Student: What is the target, and where does the binder sit on it?

Tutor: It is the antitoxin HicB from Sutterellaceae, possibly just one domain of it. The binder, a nanobody, sits across a helical face and a neighbouring loop and strand.

Student: Here are the starting sequences.

Target: MFYGLKTEVVDGKVMCTCRDIPECVYDAPTVEEGEKFAAQAFPAALELFYRRKRAIIPLPSPLQEGEIPIRVPTRVQGKILLWNYMIENRYRLSDLSRLLNISATQVQRFVDLSKDGASMEAIDDALDVLGAHFTLTLQKR

Nanobody: QVQLVETGGGLVQPGGSLRLSCTASGFIYSFNFMTWYRQAPGKQRELVAVIASRSGATNYTDSVRGRFTISRDNTKNMVYLQMNSLKPEDTAVYYCNVSFSSSWGQGTQVTVSS

The two are predicted to dock like this:
């Protein structure tokens, strides 16, 4: 899962934007620093302005020419998909806590994009009790 | 180097209001979020509110939603937290921050005494 970083030089600074995450707009001194910051800024914006608002997390659109691909770690991808599935099907975190017999603090780690914790297997097990599963595809490039 | 100064704290009765201010100075080329945190005695520092500096988008932790309002003044490099309907559980030291900064100000004490 890759979000597209768009860069534009404005007044000697690099303006950084993401089409799929309109809340994430910032300046950087160079393209390289803008790209480095995007790796933490994009998951943070998704957590702060979508997941915590209990909204669907926007998935990346196909990359356009000139966009820099920003990789989302596989575990973060799994949390995004779990969260969107729960929202679409009107599941609450308390439902997941009950079905998995784990604390509210533990279930929060399954969906909070800023927290470490919850293995890919644990996230897939959470989907299983909600009637879904991951399938994995390897892409060579 | 980013410097952060929080002001506007004080002692207030339950149901009262306070407005906190944060001035950020130094070079802040890469920040995209301005945030308020708070830390009560014996507790971890927690997020209170965030504003995206360019888009103006906001969010709040559930316990303050509808009572607190974050805003910014880009012309003065300032961010504000308007706190209404204050409760004793809002008692804490309040800190502002910017997304790239590992620096913290001294904070401003808010005390809501019943």
């Amino acid at each position: 899962m890759f979000y597209g970083l768009k860069t534009e030089v404005v007044d000697g600074k690099v303006m950084c934007t993401c089409r799929d995450i309109p809340e994430c707009v910032y300046d950087a001194p160079t393209v390289e620093e803008g790209e480095k910051f995007a790796a933490q800024a994009f998951p943070a914006a998704l957590e702060l302005f979508y997941r915590r608002k209990r909204a669907i997390i926007p998935l990346p659109s196909p990359l356009q020419e000139g966009e820099i691909p920003i990789r989302v770690p596989t575990r973060v991808q799994g949390k995004i998909l779990l969260w969107n599935y729960m929202i679409e099907n009107r599941y609450r975190l308390s439902d997941l806590s009950r079905l998995l017999n784990i604390s509210a603090t533990q279930v929060q780690r399954f969906v909070d994009l800023s927290k470490d914790g919850a293995s890919m297997e644990a996230i897939d097990d959470a989907l299983d009790v909600l009637g879904a599963h991951f399938t994995l595809t390897l892409q060579k490039r | 180097q980013v410097q952060l100064v929080e002001t506007g704290g004080g002692l207030v009765q339950p149901g009262g209001s306070l407005r906190l201010s944060c001035t950020a100075s130094g070079f802040i080329y890469s920040f995209n979020f301005m945030t308020w945190y708070r830390q009560a005695p014996g507790k971890q520092r927690e997020l209170v509110a965030v504003i995206a500096s360019r888009s103006g988008a906001t969010n709040y932790t559930d316990s303050v939603r509808g009572r607190f309002t974050i805003s910014r003044d880009n012309t003065k490099n300032m961010v504000y937290l308007q706190m209404n309907s204050l409760k004793p559980e809002d008692t804490a030291v309040y800190y502002c921050n910017v997304s790239f900064s590992s620096s913290w100000g001294q904070g401003t004490q808010v005390t809501v005494s019943s």

Tutor: Numbering runs sequentially along each chain, with no antibody scheme. The target's helical face includes F37, A44, A45, L48, F49 and K53, while its loop and strand supply E23 through D27. Every structure and binding outcome here is computed, not measured. Changes always refer to the nanobody, and each mutant is made from and compared with the template, the best design so far.

Student: What does A52→Y/R54→L do in CDR2?

Tutor: Predicted binding is much weaker, with no reliable pose. In the template, A52 rests against target F49, and R54 lies on target V25 while forming a salt bridge with D27. Tyrosine may be too bulky, and leucine cannot pair with an acid, but their effects can't be separated here.

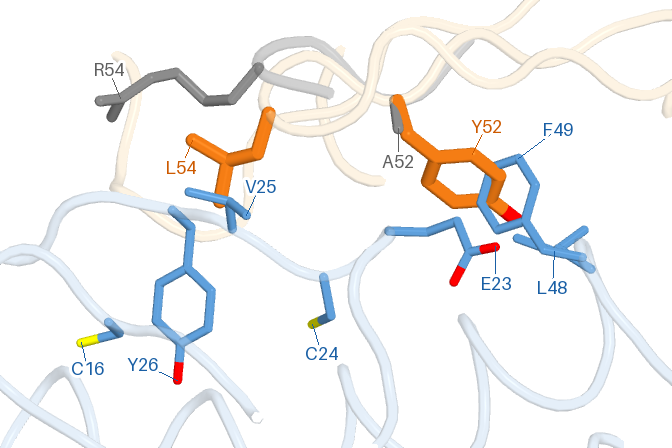
A52→Y/R54→L overlaid on the template's pose near target V25 and F49, with old side chains gray, new ones orange and target residues blue. Here and below, any dashes link polar atoms that lie close in one sampled model; the description keeps to bonds found in a majority of the models.

Student: And S99→I in CDR3?

Tutor: The modelled interface improves greatly, and this becomes the template. S99 lay against target F37, whereas isoleucine only grazes target A44 and L48. Elsewhere, binder R54 gains target M15 and binder F100 gains target Q40. A nonpolar side chain plausibly suits this helical face, though such light contact hardly explains so large a gain.

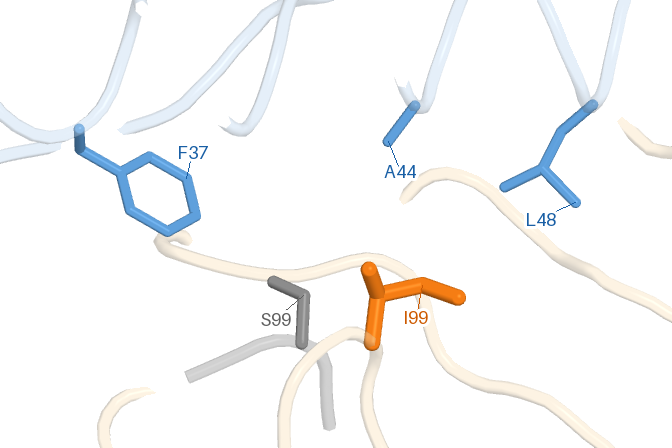
S99→I with target F37, A44 and L48.

Student: How about S55→D/I99→V?

Tutor: It comes out far behind in the prediction and has no dependable pose. S55, in CDR2, packs against target E23 and hydrogen-bonds to its backbone. Aspartate would put a negative charge beside that glutamate, while valine shortens an already marginal reach toward the helix. Either could contribute.

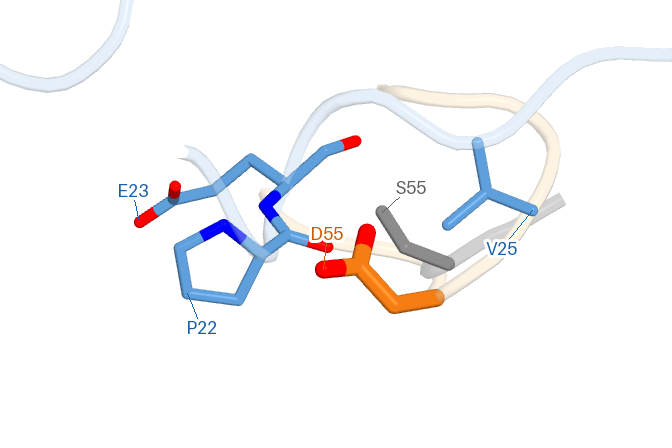
S55→D overlaid on the template's pose beside target P22, E23 and V25.

Student: What happens with F31→M/R54→K?

Tutor: The score is about level, so the template stays. Position 31 in CDR1 has no consistent target contact with either side chain. Lysine at 54 loses target M15 but keeps V25 and the salt bridge to D27, as suits another long, positive residue.

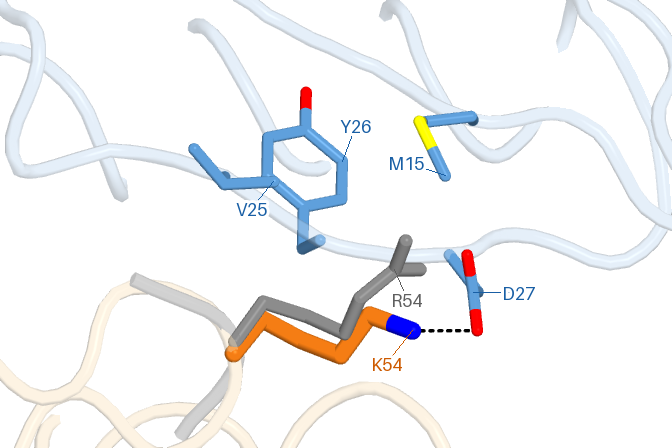
R54→K with target M15, V25 and D27.

Student: And F31→Y/V50→E?

Tutor: That mutant is far inferior by the score, and its placement is uncertain. F31 has no regular partner, but V50 in CDR2 sits against target L48 and F49. Burying a carboxylate on those hydrophobic side chains is the likelier problem, although it isn't tested alone.

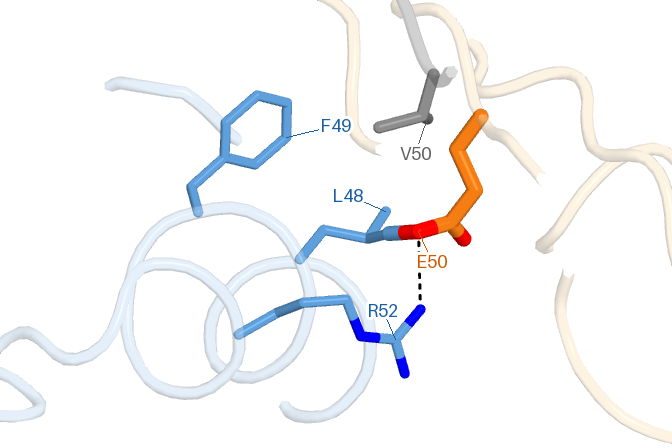
V50→E near target L48, F49 and R52.

Student: What about T58→I/I99→Y?

Tutor: Predicted binding is stronger, and both changes enter the template. Position 58 in CDR2 keeps its hydrogen bond to target K53, which uses the binder's backbone. Tyrosine at 99 packs properly against target A44 and L48, which isoleucine only brushed. That fuller contact is a plausible cause, but T58→I may share the credit.

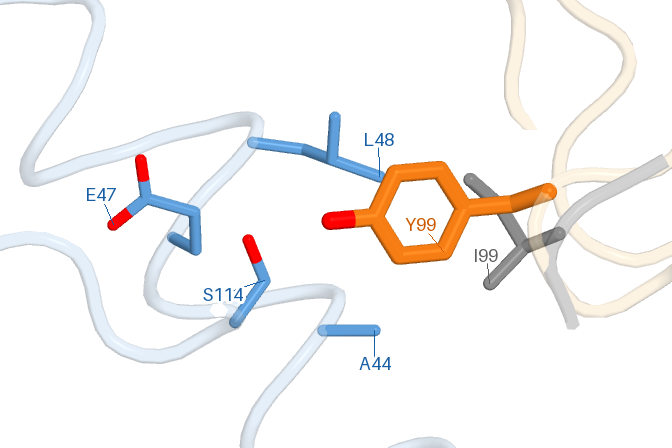
I99→Y with target A44, E47 and L48.

Student: How does S55→L/F100→P fare?

Tutor: The modelled interface deteriorates. Leucine keeps target V25 but gives up serine's hydrogen bond and packing with E23. In CDR3, F100 covered target F37, Q40, A41 and A44, while proline just skims Q40 and A44. Binder A52 also loses target F49, and binder I58 its bond to target K53. CDR1 gains contacts, apparently too little to compensate.

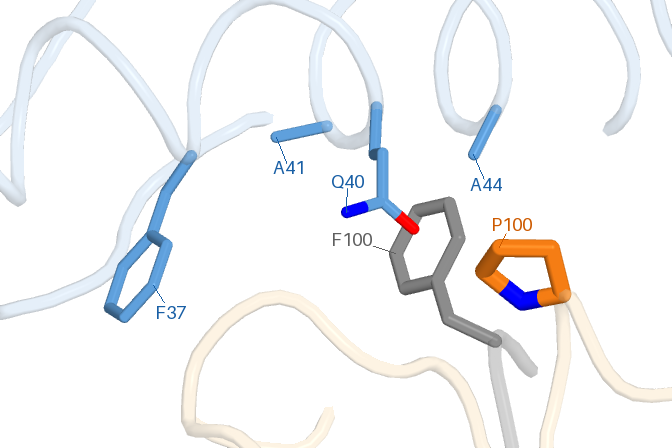
F100→P with target F37, Q40, A41 and A44.

Student: What does A57→F do?

Tutor: It falls far behind in the prediction, leaving no trustworthy pose. A57 in CDR2 nestles against target E23 and F49. As this is the only change, the likely reading is that a methyl group fits there and a phenyl ring does not.

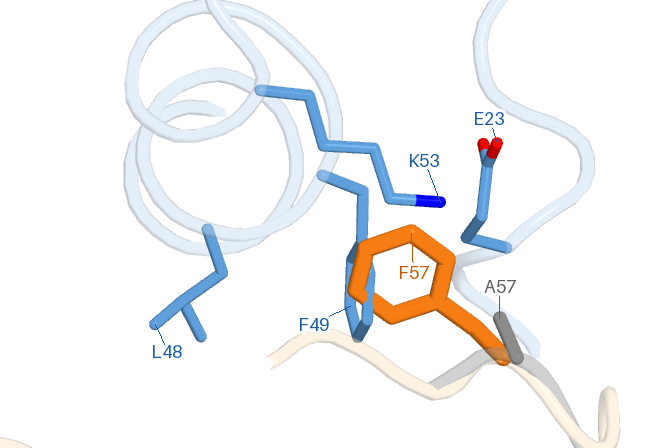
A57→F overlaid on the template's pose near target E23, F49 and K53.

Student: And R54→D?

Tutor: Predicted binding is much weaker. Aspartate still touches target V25, but the M15 contact and the salt bridge to D27 are gone. A short acid now sits near another acid, so repulsion may add to the lost packing.

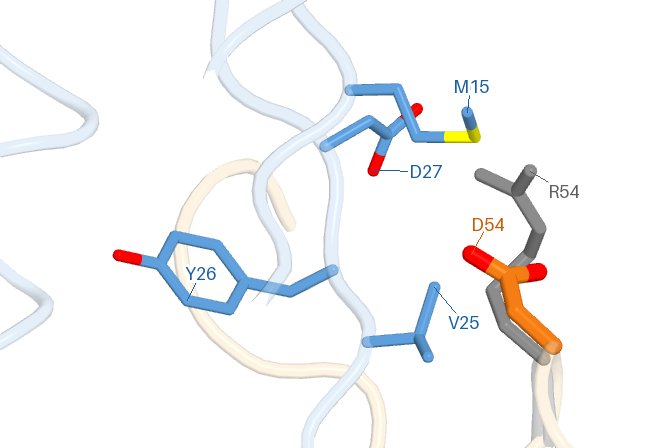
R54→D with target M15, V25 and D27.

Student: What comes of F33→S/R54→L/I58→V?

Tutor: The modelled interface deteriorates sharply, and no convincing pose emerges. F33 in CDR1 lies on target A44, A45, L48 and F49, a hydrophobic patch that serine could hardly cover. Leucine at 54 cannot form the salt bridge, while valine at 58 could in principle keep the backbone bond. I suspect the lost ring most, but nothing isolates it.

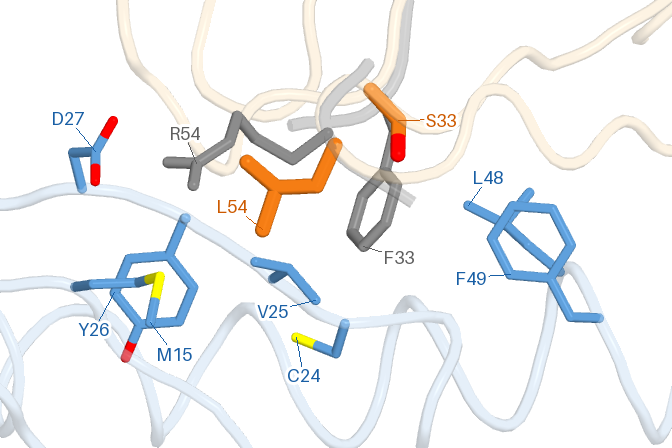
F33→S and R54→L overlaid on the template's pose near target V25, D27, L48 and F49.

Student: How about F33→I/S55→G?

Tutor: By the score it is far inferior, again without a settled pose. Isoleucine is hydrophobic but lacks phenylalanine's flat ring and reach. Glycine removes the side chain that meets target E23 and V25, and may loosen CDR2. Blame could lie with either.

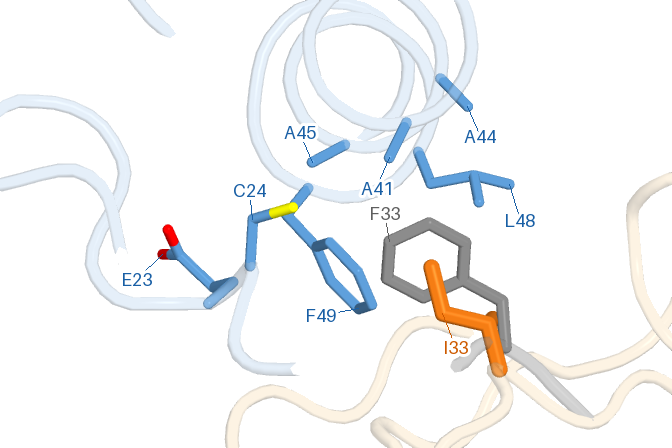
F33→I overlaid on the template's pose near target A45, L48 and F49.

Student: And A57→F/F100→G?

Tutor: This comes out far behind, with no pose the prediction supports. Glycine strips away the ring lying on the target helix, but A57→F alone already has this outcome, presumably by crowding target E23 and F49. We learn little about position 100.

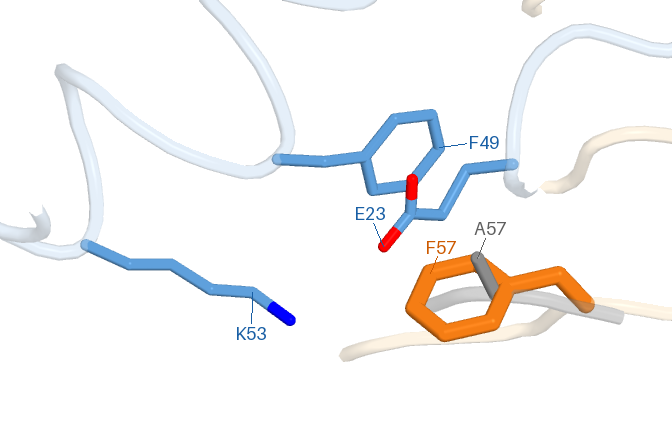
A57→F with target E23, F49 and K53.

Student: What about S30→G/N32→S/R54→I?

Tutor: Predicted binding is essentially unchanged, and the template stays. In CDR1, glycine replaces serine's faint contact with a backbone-to-backbone hydrogen bond to target D27, while S32 only brushes target Y26, where N32 packed. Isoleucine at 54 gives up the salt bridge but lies on target M15, V25 and Y26, and binder F33 gains target C24. Gains and losses may cancel.

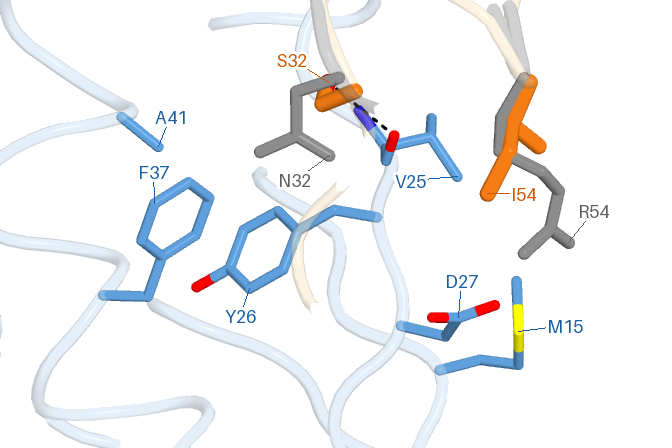
R54→I and N32→S with target M15, V25, Y26 and D27.

Student: What happens with N32→W/S55→W/N59→Y?

Tutor: The modelled interface deteriorates badly, and the pose shifts. Position 32 moves from target Y26 to F37, and W55 keeps target V25 but loses E23. In CDR2, Y59 packs against target L48 and R52 but lacks asparagine's hydrogen bond to the L48 backbone. Binder V50 and A52 both leave target F49. Together, the large rings seem to displace the loop, despite fresh contacts elsewhere.

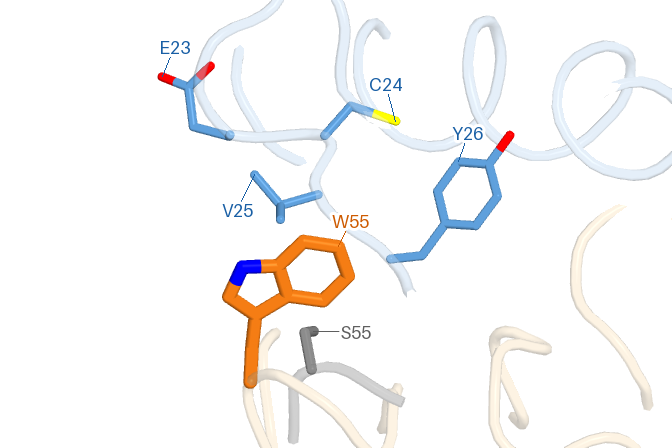
S55→W near target E23, C24 and V25, with the old binder laid onto the new pose.

Student: And S30→G/A52→N/F100→Q?

Tutor: It is superior by the score, and all three changes pass into the template. G30 again bonds to the backbone of target D27. N52 keeps target F49 and adds hydrogen bonds to the backbone of target E23 and V25. Q100 gives up the helix packing and merely grazes target S114, and binder L47 loses target R52. Asparagine's amide is well suited to exposed backbone, making it an attractive explanation, though an unisolated one.

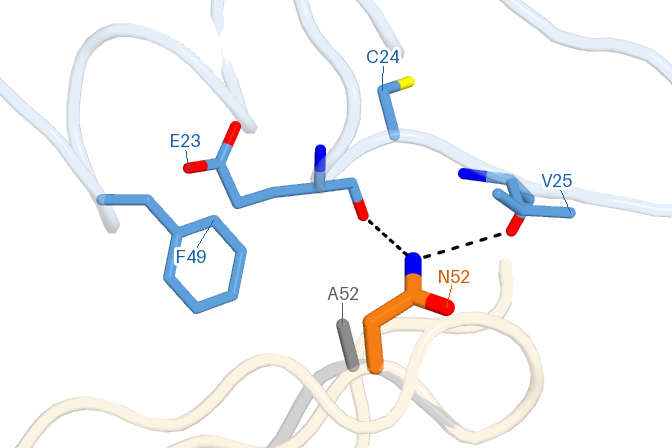
A52→N with target E23, V25 and F49.

Student: What does A57→F do on this template?

Tutor: Predicted binding is far weaker, and the pose is unreliable. A57 still sits against target E23 and F49, so the neighbouring changes apparently open no room for a ring.

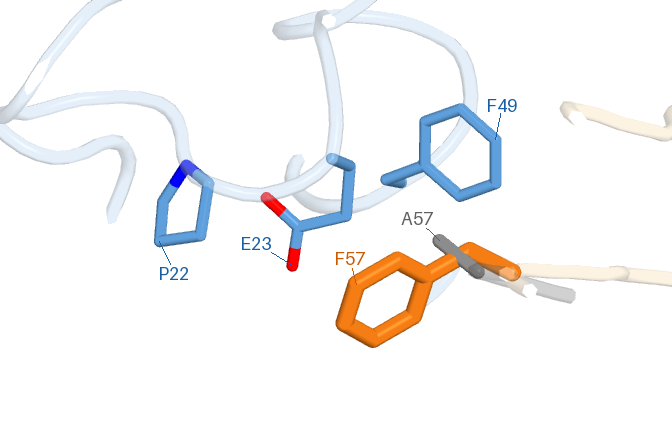
A57→F with target P22, E23 and F49.

Student: How about F33→Y/S55→A/A57→F?

Tutor: It lands far behind in the prediction, with no clear placement. Tyrosine adds a hydroxyl where F33 meets target C24, A41, A45, L48 and F49, and alanine removes the hydroxyl available to target E23. Since A57→F is enough for this result, neither can be judged separately.

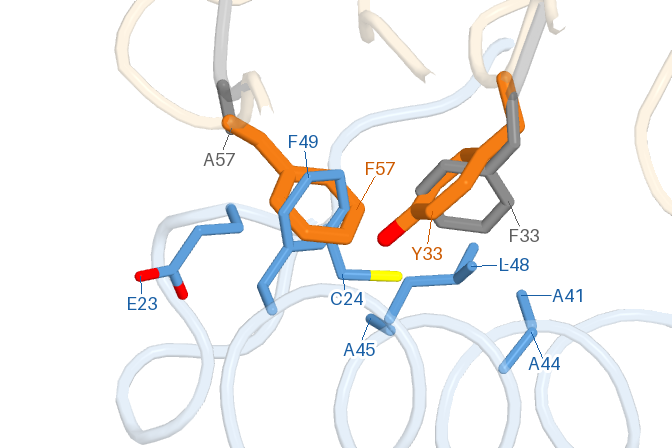
F33→Y and A57→F overlaid on the template's pose near target E23, A45, L48 and F49.

Student: And R54→I alone?

Tutor: The modelled interface holds about steady, so the template stays. Isoleucine keeps target M15 and V25 and adds Y26, while losing the salt bridge to D27. That bridge therefore looks dispensable when hydrophobic packing replaces it.

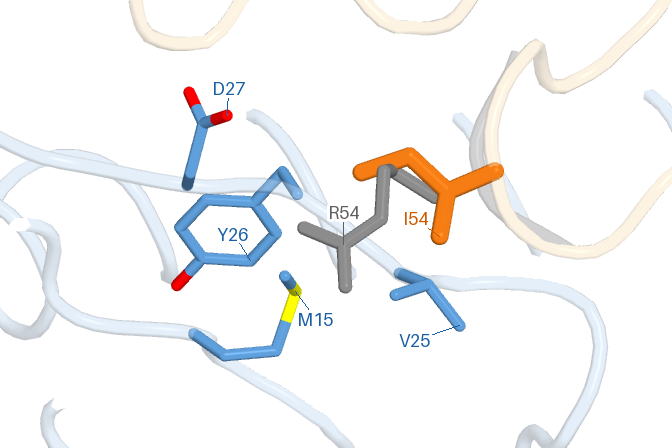
R54→I with target M15, V25, Y26 and D27.

Student: Which design is best overall?

Tutor: The one carrying S30→G/A52→N/T58→I/S99→Y/F100→Q relative to the start. Its predicted binding is much stronger than the original's, and its interface is modelled with confidence.

Final sequence: QVQLVETGGGLVQPGGSLRLSCTASGFIYGFNFMTWYRQAPGKQRELVAVINSRSGAINYTDSVRGRFTISRDNTKNMVYLQMNSLKPEDTAVYYCNVYQSSSWGQGTQVTVSS

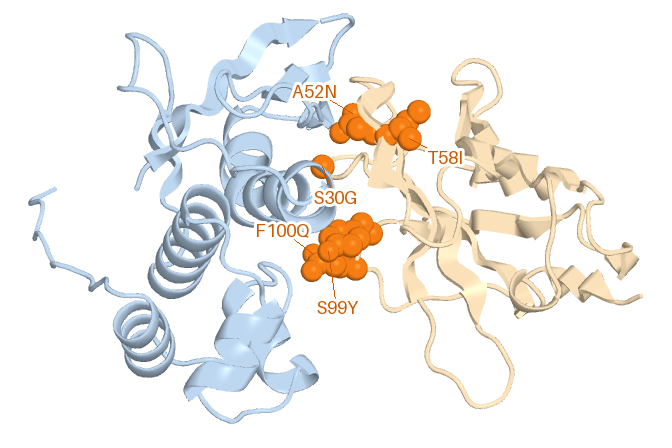
The final complex, with the target pale blue, the binder pale orange and side chains that differ from the start shown as orange spheres.

Student: So what does this target want from a binder?

Tutor: The predictions favor hydrophobic cover over its helical face. Binder F33 and V50 meet target L48 and F49, and a sizeable nonpolar or aromatic residue at binder position 99 reaches target A44 and L48. The best design does without a ring at 100.

Around that patch, they favor compact residues that hydrogen-bond to the target's backbone: binder G30 and N32 to target D27, N52 to target E23 and V25, S55 to target E23, and N59 to target L48. Binder position 54 accepts arginine, lysine or isoleucine, suggesting that either a salt bridge or good packing will serve.

The clearest things to avoid in the binder are phenylalanine in place of the small A57 and aspartate at 54. Replacing F33 or S55, putting an acid at 50 and crowding CDR2 with rings also look unfavorable, though those warnings rest on mutants with several changes at once.